The target is a bacterial DUF433 domain-containing protein.

Target sequence: MATKTLDQHIEVTPGIAGGKPRIAGHRITVQNIVIWHERIGKSVDEIVSEYDLTLADVYAALAYYYDHRSEIDHDIEESKAFIEALRESAPSKLKQKLHEAED

Starting nanobody binder, numbered sequentially along the chain: DVQLVESGGGLVQAGGSLRLSCAASGFTSDGSVSYWGRQAPGKGREWVSFIFDYNGPTAYASSVKGRFTISRDNAKNTLYLQMNNLKPEDTALYYCAKFNIVNFDDSLFSWGQGTQVTVSS

Predicted structure:
Amino acid sequence: MATKTLDQHIEVTPGIAGGKPRIAGHRITVQNIVIWHERIGKSVDEIVSEYDLTLADVYAALAYYYDHRSEIDHDIEESKAFIEALRESAPSKLKQKLHEAED
Amino acid sequence: DVQLVESGGGLVQAGGSLRLSCAASGFTSDGSVSYWGRQAPGKGREWVSFIFDYNGPTAYASSVKGRFTISRDNAKNTLYLQMNNLKPEDTALYYCAKFNIVNFDDSLFSWGQGTQVTVSS
Repeated sequence: MATKTLDQHIEVTPGIAGGKPRIAGHRITVQNIVIWHERIGKSVDEIVSEYDLTLADVYAALAYYYDHRSEIDHDIEESKAFIEALRESAPSKLKQKLHEAED
Repeated sequence: DVQLVESGGGLVQAGGSLRLSCAASGFTSDGSVSYWGRQAPGKGREWVSFIFDYNGPTAYASSVKGRFTISRDNAKNTLYLQMNNLKPEDTALYYCAKFNIVNFDDSLFSWGQGTQVTVSS
């Protein structure tokens, strides 16, 4: 009988979330958890409640992040670069919607 | 839901061309964006090109600008990536995605599984 390990909470699957590491059984990525907790400042309890996750899921994602920091930080910076390019290219009406969502 | 299936990948010699397709089924919301990304073996993911479905502005990563062309056939609900003058560094799994730019949550993106492009020198 296998003991559940922290890596069983994290999956990498082609075609799901762009192949990014994610919470098993969810579309929520490790990158999402890191942004929400480390960058935006949401507590683990807020994330668990808001996204129907377990404490184990969230802490496993954070543990995964600290074991794969350069990969995840790269993906976060790539996402930022993509959003900047998107904002610069967007039609005027979409630029307004994009700014409102950020505010 | 939108389902995305990529095709058109393969093995090609440097300097060659390929045209990738991404067939979408389902409904698109106002403000949708169609996107090509890639991931080379052992490397990070990078965006390649995107196009706004509504009025069609496009953008390209600097590494592919002038060589790749994104386009969309709205009647067929199909996204294309024409790749010319291919280089070995273009070798990667190419995947498409669709999303609404108002909501920047990766968990809301529709993603394809990808199609392999291998460029031999």

All structures and effects here come from computational prediction and may not reflect real binding.

## Phenylalanine 109 to tryptophan

The binder's Phe109, in the CDR3 loop, has no stable contact with the target. Is changing it to tryptophan bad news for binding? No, the prediction is far better, and this variant becomes the working design.

Trp109 rests against the target's Phe82, and its backbone hydrogen-bonds to the target's Arg27. Among other shifts, binder Asp105 gains a hydrogen bond to target Asn32. The larger ring probably reaches nonpolar surface that phenylalanine misses, helping to seat the loop.

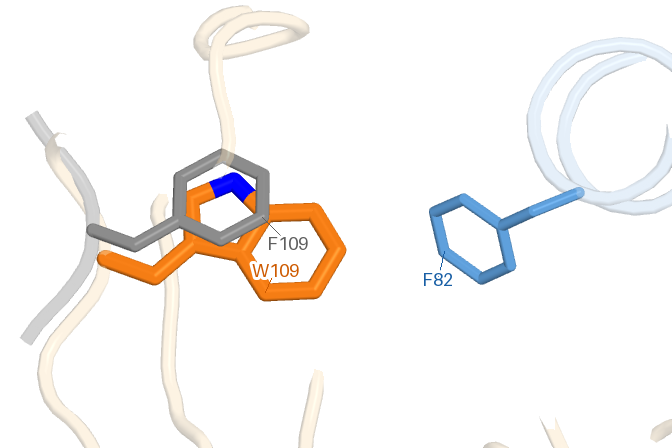
Phenylalanine 109 (gray) to tryptophan (orange), with the target's Phe82 in blue. Throughout, dashed lines are the polar contacts of just the one model drawn; the description keeps to bonds found in a majority of the models.

## Proline 57 to glutamate

Pro57, in the binder's CDR2 loop, lies against the target's Pro91. If we make it glutamate, do we lose affinity? Yes, predicted affinity falls sharply, so proline stays.

The binder no longer docks in a reliable position. Proline's rigid ring may both shape the loop and supply a nonpolar contact, jobs that suit a flexible, charged residue poorly.

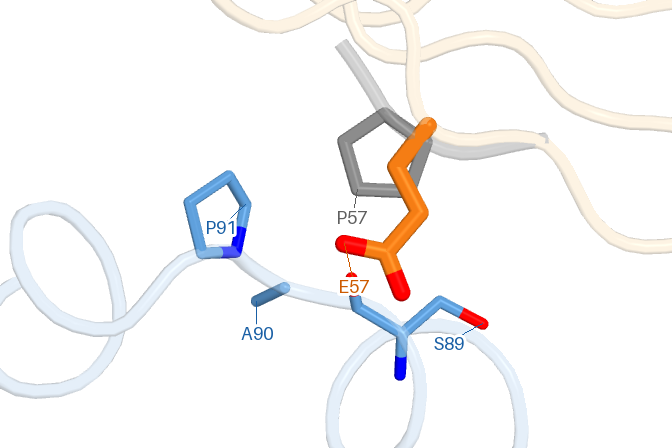
Proline 57 to glutamate, overlaid on the earlier pose, with target Ser89, Ala90 and Pro91.

## Leucine 108 to tryptophan

Leu108 in CDR3 only grazes the target's Arg27. Does tryptophan here hurt binding? Yes, it is predicted to hurt badly, and the mutation is dropped.

No convincing complex emerges. The bulky double ring may be hard to accommodate, though leucine's faint contact offers little explanation.

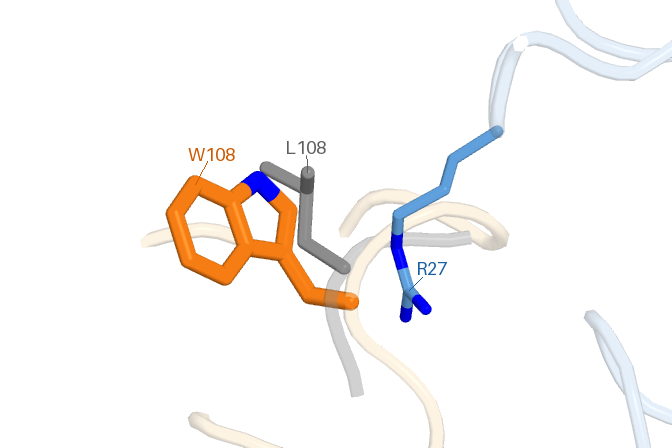
Leucine 108 to tryptophan, with target Arg27.

## Tyrosine 35 to phenylalanine

Tyr35, in the binder's CDR1 loop, presses against the target's Phe82. What does changing it to phenylalanine do to the interaction? It greatly loosens the modelled interaction, so tyrosine stays.

The binder's placement becomes uncertain, although only a hydroxyl group is gone. That group seems to matter, but the contact with target Phe82 does not show why.

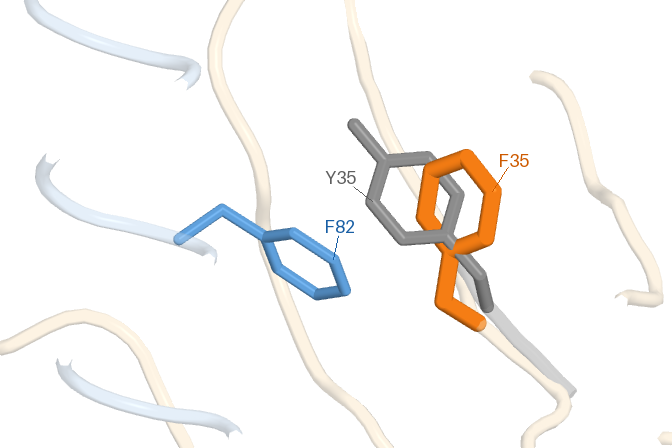
Tyrosine 35 to phenylalanine, overlaid on the earlier pose, with target Phe82.

## Glycine 31 to aspartate

Gly31 in CDR1 makes no lasting contact with the target. Is aspartate here bad news for binding? No, predicted binding improves, and the mutation joins the working design.

Asp31 forms a salt bridge with the target's Lys97, while binder Arg45 loses a backbone hydrogen bond to target Asp75. Pairing opposite charges at a previously unused position likely outweighs that loss.

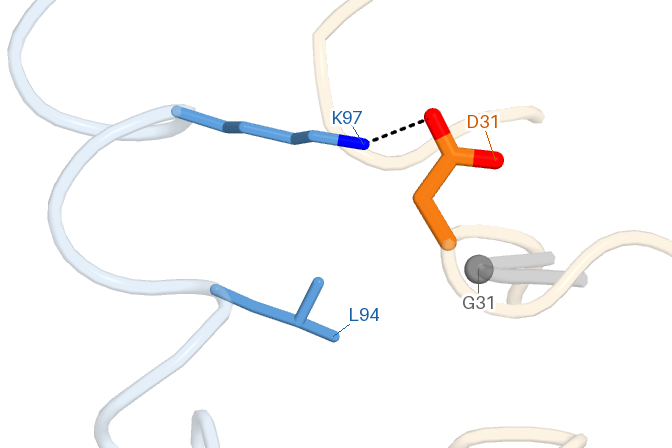
Glycine 31 to aspartate, with target Leu94 and Lys97.

## Tyrosine 54 to valine

Tyr54 in CDR2 has no consistent partner on the target. If we swap it for valine, do we lose affinity? No, predicted affinity is about the same, and the working design keeps tyrosine.

Valine finds no partner either, although binder Ile101 picks up a contact with target Leu86. Position 54 seems to contribute little to the interface.

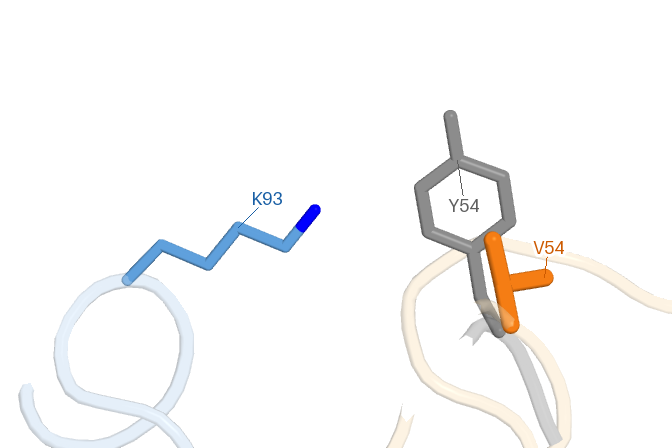
Tyrosine 54 to valine, with target Lys93.

## Phenylalanine 99 to methionine

Phe99 in CDR3 sits against the target's Phe82 and Leu86. Does methionine in its place hurt binding? Yes, predicted binding weakens, so phenylalanine stays.

Met99 still reaches target Phe82 but misses Leu86, and binder Val102 loses touch with target Ala101. A broad, rigid ring probably spans this hydrophobic helix face better than a slim, flexible chain.

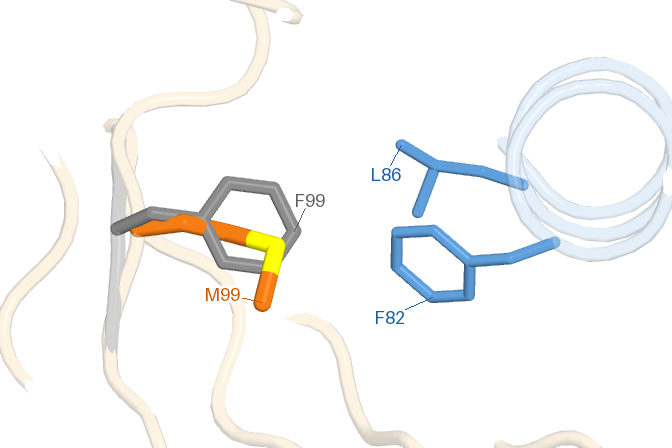
Phenylalanine 99 to methionine, with target Phe82 and Leu86.

## Phenylalanine 52 to valine

Phe52 in CDR2 covers the target's Leu86, Ser89, Ala90, Pro91 and Leu94. What does shrinking it to valine do? Nothing notable: the predicted interaction holds, and the working design is unchanged.

Val52 only brushes target Leu86 and Ala90, and the binder's Val33 and Phe99 also let go of Leu86. However, binder Asp53 gains a salt bridge to target Lys93, and binder Pro57 shifts from target Pro91 to Ser89 and Ala90. These adjustments may offset the lost packing.

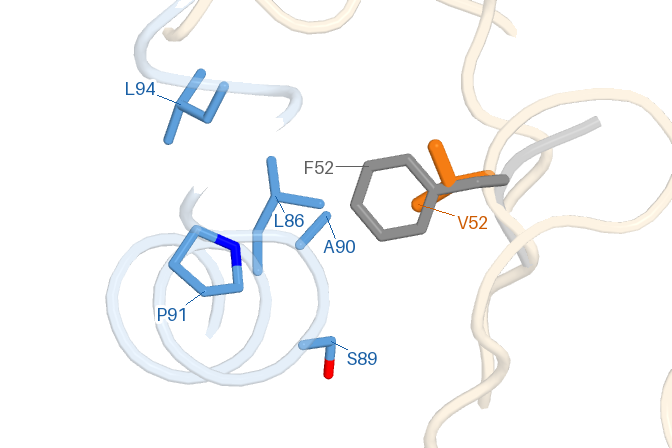
Phenylalanine 52 to valine, with target Leu86, Ser89, Ala90, Pro91 and Leu94.

## Leucine 108 to tyrosine

The binder's Leu108 just reaches the target's Arg27. Is tyrosine here bad news for binding? No, the prediction is neither better nor worse, and leucine stays.

Tyr108 lies against target Arg27, apparently to little benefit. Since this ring is tolerated, tryptophan's problem may be its particular size or shape.

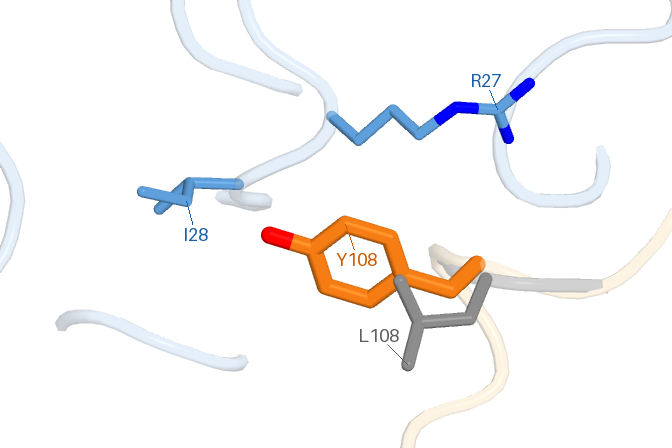
Leucine 108 to tyrosine, with target Arg27 and Ile28.

## Leucine 108 to glutamate

If we instead turn binder Leu108, with its light touch on target Arg27, into glutamate, do we lose affinity? No, computed affinity is kept, and leucine again remains.

Glu108 forms a salt bridge with target Arg27, and binder Arg45 regains its backbone hydrogen bond to target Asp75. The charge pair may only just repay the cost of pulling both groups away from water.

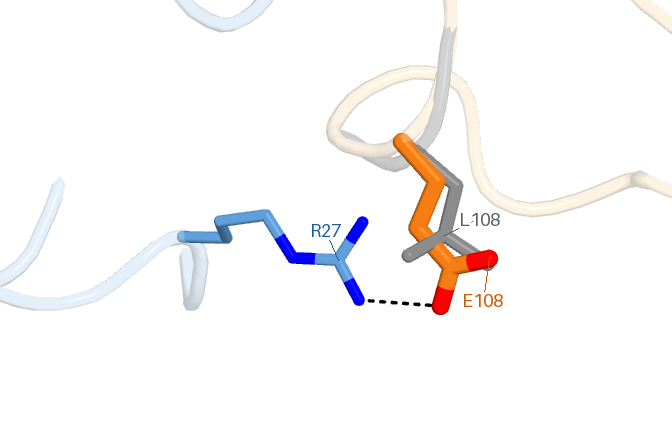
Leucine 108 to glutamate, with target Arg27.

## Aspartate 106 to asparagine

Asp106 in CDR3 makes a salt bridge with the target's Lys20. Does changing it to asparagine hurt binding? Yes, binding is expected to weaken, so aspartate stays.

Asn106 still hydrogen-bonds to that lysine. Because the two side chains are nearly identical in shape, the loss most likely comes from removing the negative charge.

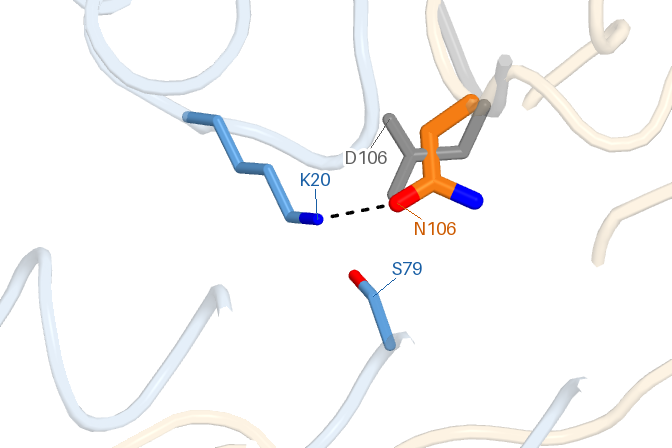
Aspartate 106 to asparagine, with target Lys20 and Ser79.

## Phenylalanine 104 to leucine

Phe104 in CDR3 nestles among the target's Ile83, Leu86, Leu98 and Ala101. What does leucine here do to the interaction? It tightens the modelled interaction, and the working design takes on Leu104.

Leucine keeps target Ile83, Leu98 and Ala101, trading Leu86 for Glu102. Binder Asp31 also settles against target Lys97, while binder Val102 leaves target Ala101. A smaller, branched hydrophobic side chain may fit more comfortably between these helical stretches.

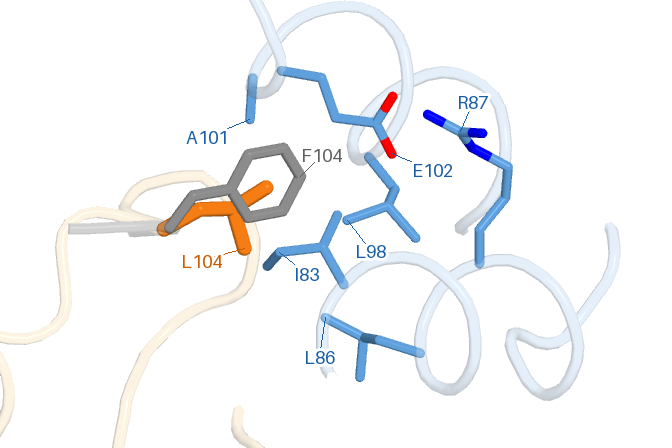
Phenylalanine 104 to leucine, with target Ile83, Leu86, Arg87, Leu98, Ala101 and Glu102.

## Phenylalanine 52 to tyrosine

The binder's Phe52 still meets the target's Leu86, Ser89, Ala90, Pro91 and Leu94. Is making it tyrosine bad news? No, predicted binding is much the same, so phenylalanine stays.

Tyr52 keeps those contacts and adds a hydrogen bond to the backbone of target Leu86. That bond probably replaces one with water, for little net gain.

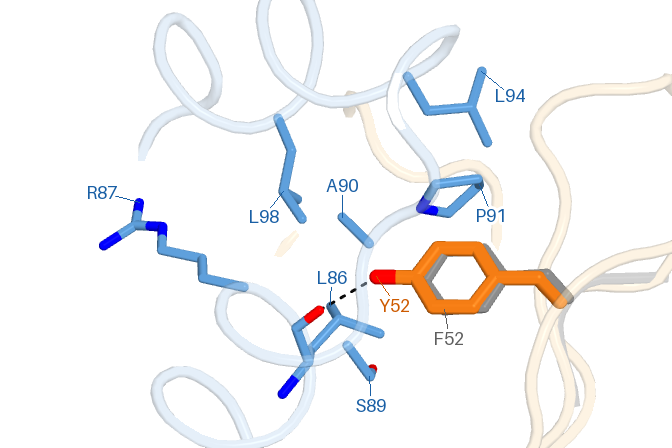
Phenylalanine 52 to tyrosine, with target Leu86, Arg87, Ser89, Ala90, Pro91, Leu94 and Leu98.

## Tyrosine 35 to glutamate

The binder's Tyr35 leans on the target's Phe82. If we replace it with glutamate, do we lose affinity? Yes, predicted affinity drops steeply, and the variant is set aside.

There is no dependable bound structure to inspect. A charge probably suits this nonpolar neighbor poorly, and since phenylalanine also fares badly, the position may need both ring and hydroxyl.

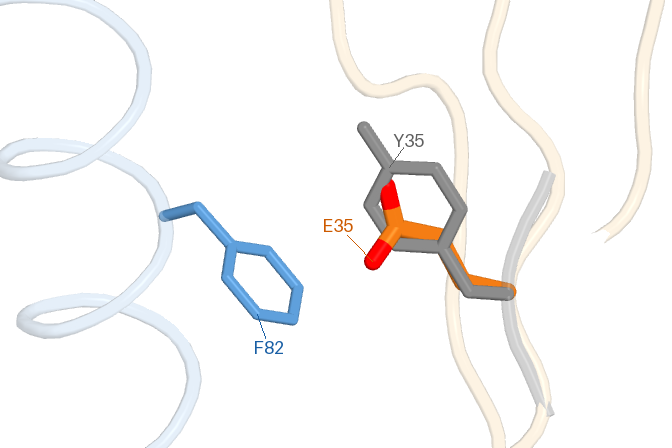
Tyrosine 35 to glutamate, overlaid on the earlier pose, with target Phe82.

## Leucine 104 to glycine

The binder's Leu104 touches the target's Ile83, Leu98, Ala101 and Glu102. Does cutting it back to glycine hurt binding? Yes, predicted binding suffers greatly, so leucine stays.

Gly104 hardly reaches target Ile83 and Ala101, and binder Asp31 loses its packing against target Lys97. Glycine likely leaves the hydrophobic patch uncovered and makes the loop floppier, so a smaller residue helps here only up to a point.

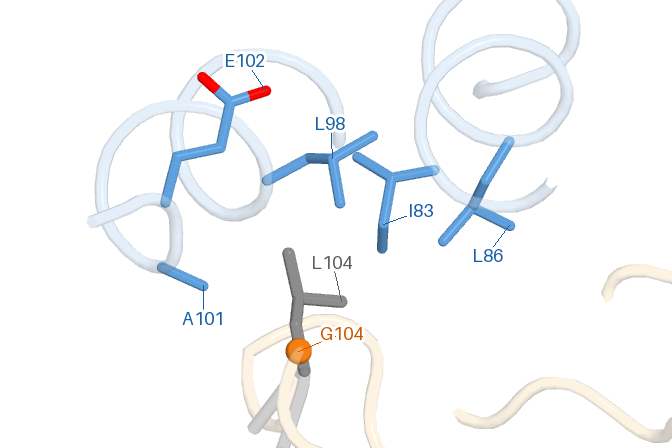
Leucine 104 to glycine, with target Ile83, Leu86, Leu98, Ala101 and Glu102.

## Tryptophan 109 to serine

The binder's Trp109 meets target Phe82 with its ring and target Arg27 through its backbone. What does serine here do to the interaction? It loosens the predicted interaction, and tryptophan is retained.

Ser109 holds neither contact. Some packing appears elsewhere, but binder Phe99 parts from target Leu86, and binder Leu104 from target Leu98. This supports the idea that the large ring positions CDR3 as a whole.

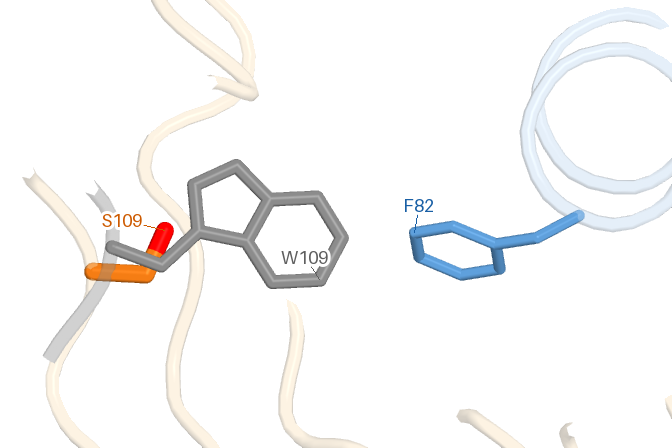
Tryptophan 109 to serine, with target Phe82.

## Aspartate 105 to arginine

Asp105 in CDR3 hydrogen-bonds to the target's Asn32. Is reversing its charge with arginine bad news? No, computed binding is essentially unchanged, and aspartate stays.

Arg105 also hydrogen-bonds to target Asn32, and lies against both that residue and target Trp36. Hydrogen bonding may matter more here than the sign of the charge.

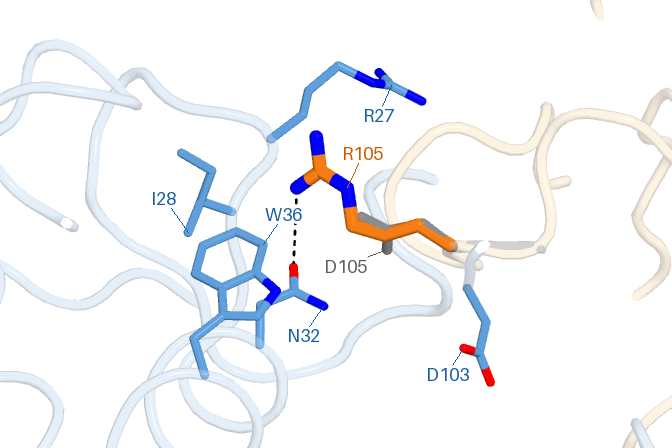
Aspartate 105 to arginine, with target Arg27, Ile28, Asn32, Trp36 and Asp103.

## Phenylalanine 50 to arginine

Phe50 in CDR2 lies across the target's Phe82, Ala85, Leu86 and Ser89. If we make it arginine, do we lose affinity? Yes, the predicted loss is large, so phenylalanine stays.

The binder has no well-defined position on the target. Arginine would probably bury a charge against a mostly nonpolar helix face, with nothing to balance it.

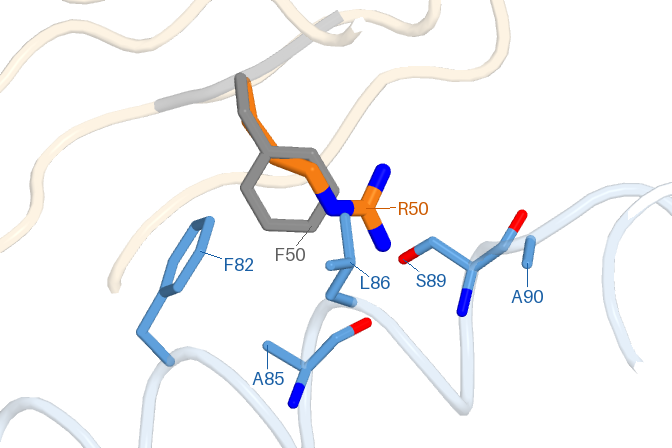
Phenylalanine 50 to arginine, overlaid on the earlier pose, with target Phe82, Ala85, Leu86, Ser89 and Ala90.

## What this target wants

The best design of the series combines phenylalanine 109 to tryptophan, glycine 31 to aspartate and phenylalanine 104 to leucine. It is predicted to bind far better than the start, with a confidently modelled interface.

Its sequence: DVQLVESGGGLVQAGGSLRLSCAASGFTSDDSVSYWGRQAPGKGREWVSFIFDYNGPTAYASSVKGRFTISRDNAKNTLYLQMNNLKPEDTALYYCAKFNIVNLDDSLWSWGQGTQVTVSS

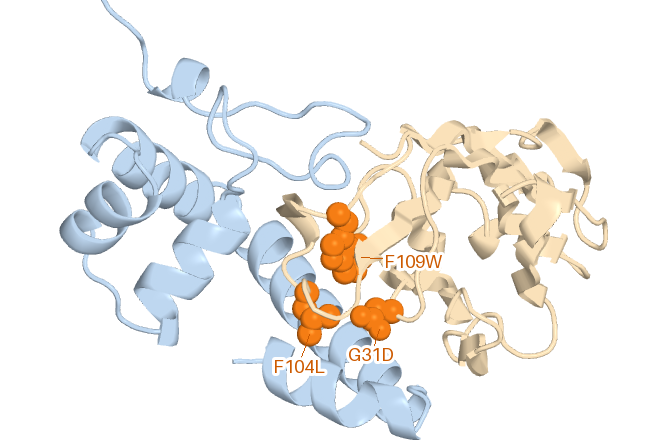
The final complex, with the target pale blue, the binder pale orange and the side chains that differ from the start as orange spheres.

The predictions favor aromatic side chains against the target's helix face around Phe82 and Leu86, supplied by the binder's Tyr35, Phe50, Phe99 and Trp109. At binder position 104, facing target Ile83, Leu98 and Ala101, they prefer a medium-sized hydrophobic residue, leucine. They also favor proline at binder position 57, and negative charges at binder positions 31 and 106, opposite target Lys97 and Lys20. The binder's framework residues Arg45, Trp47 and Trp111 contact the target too, but no variant tests them.

Binder positions 52, 54, 105 and 108 accept some substitutions, though extra contacts there bring no clear predicted gain. The changes to avoid in the binder, going by the predictions, are placing a charge at 35, 50 or 57, removing the hydroxyl of Tyr35, neutralizing Asp106, giving up the rings at 99 or 109, stripping the side chain from 104, and putting tryptophan at 108.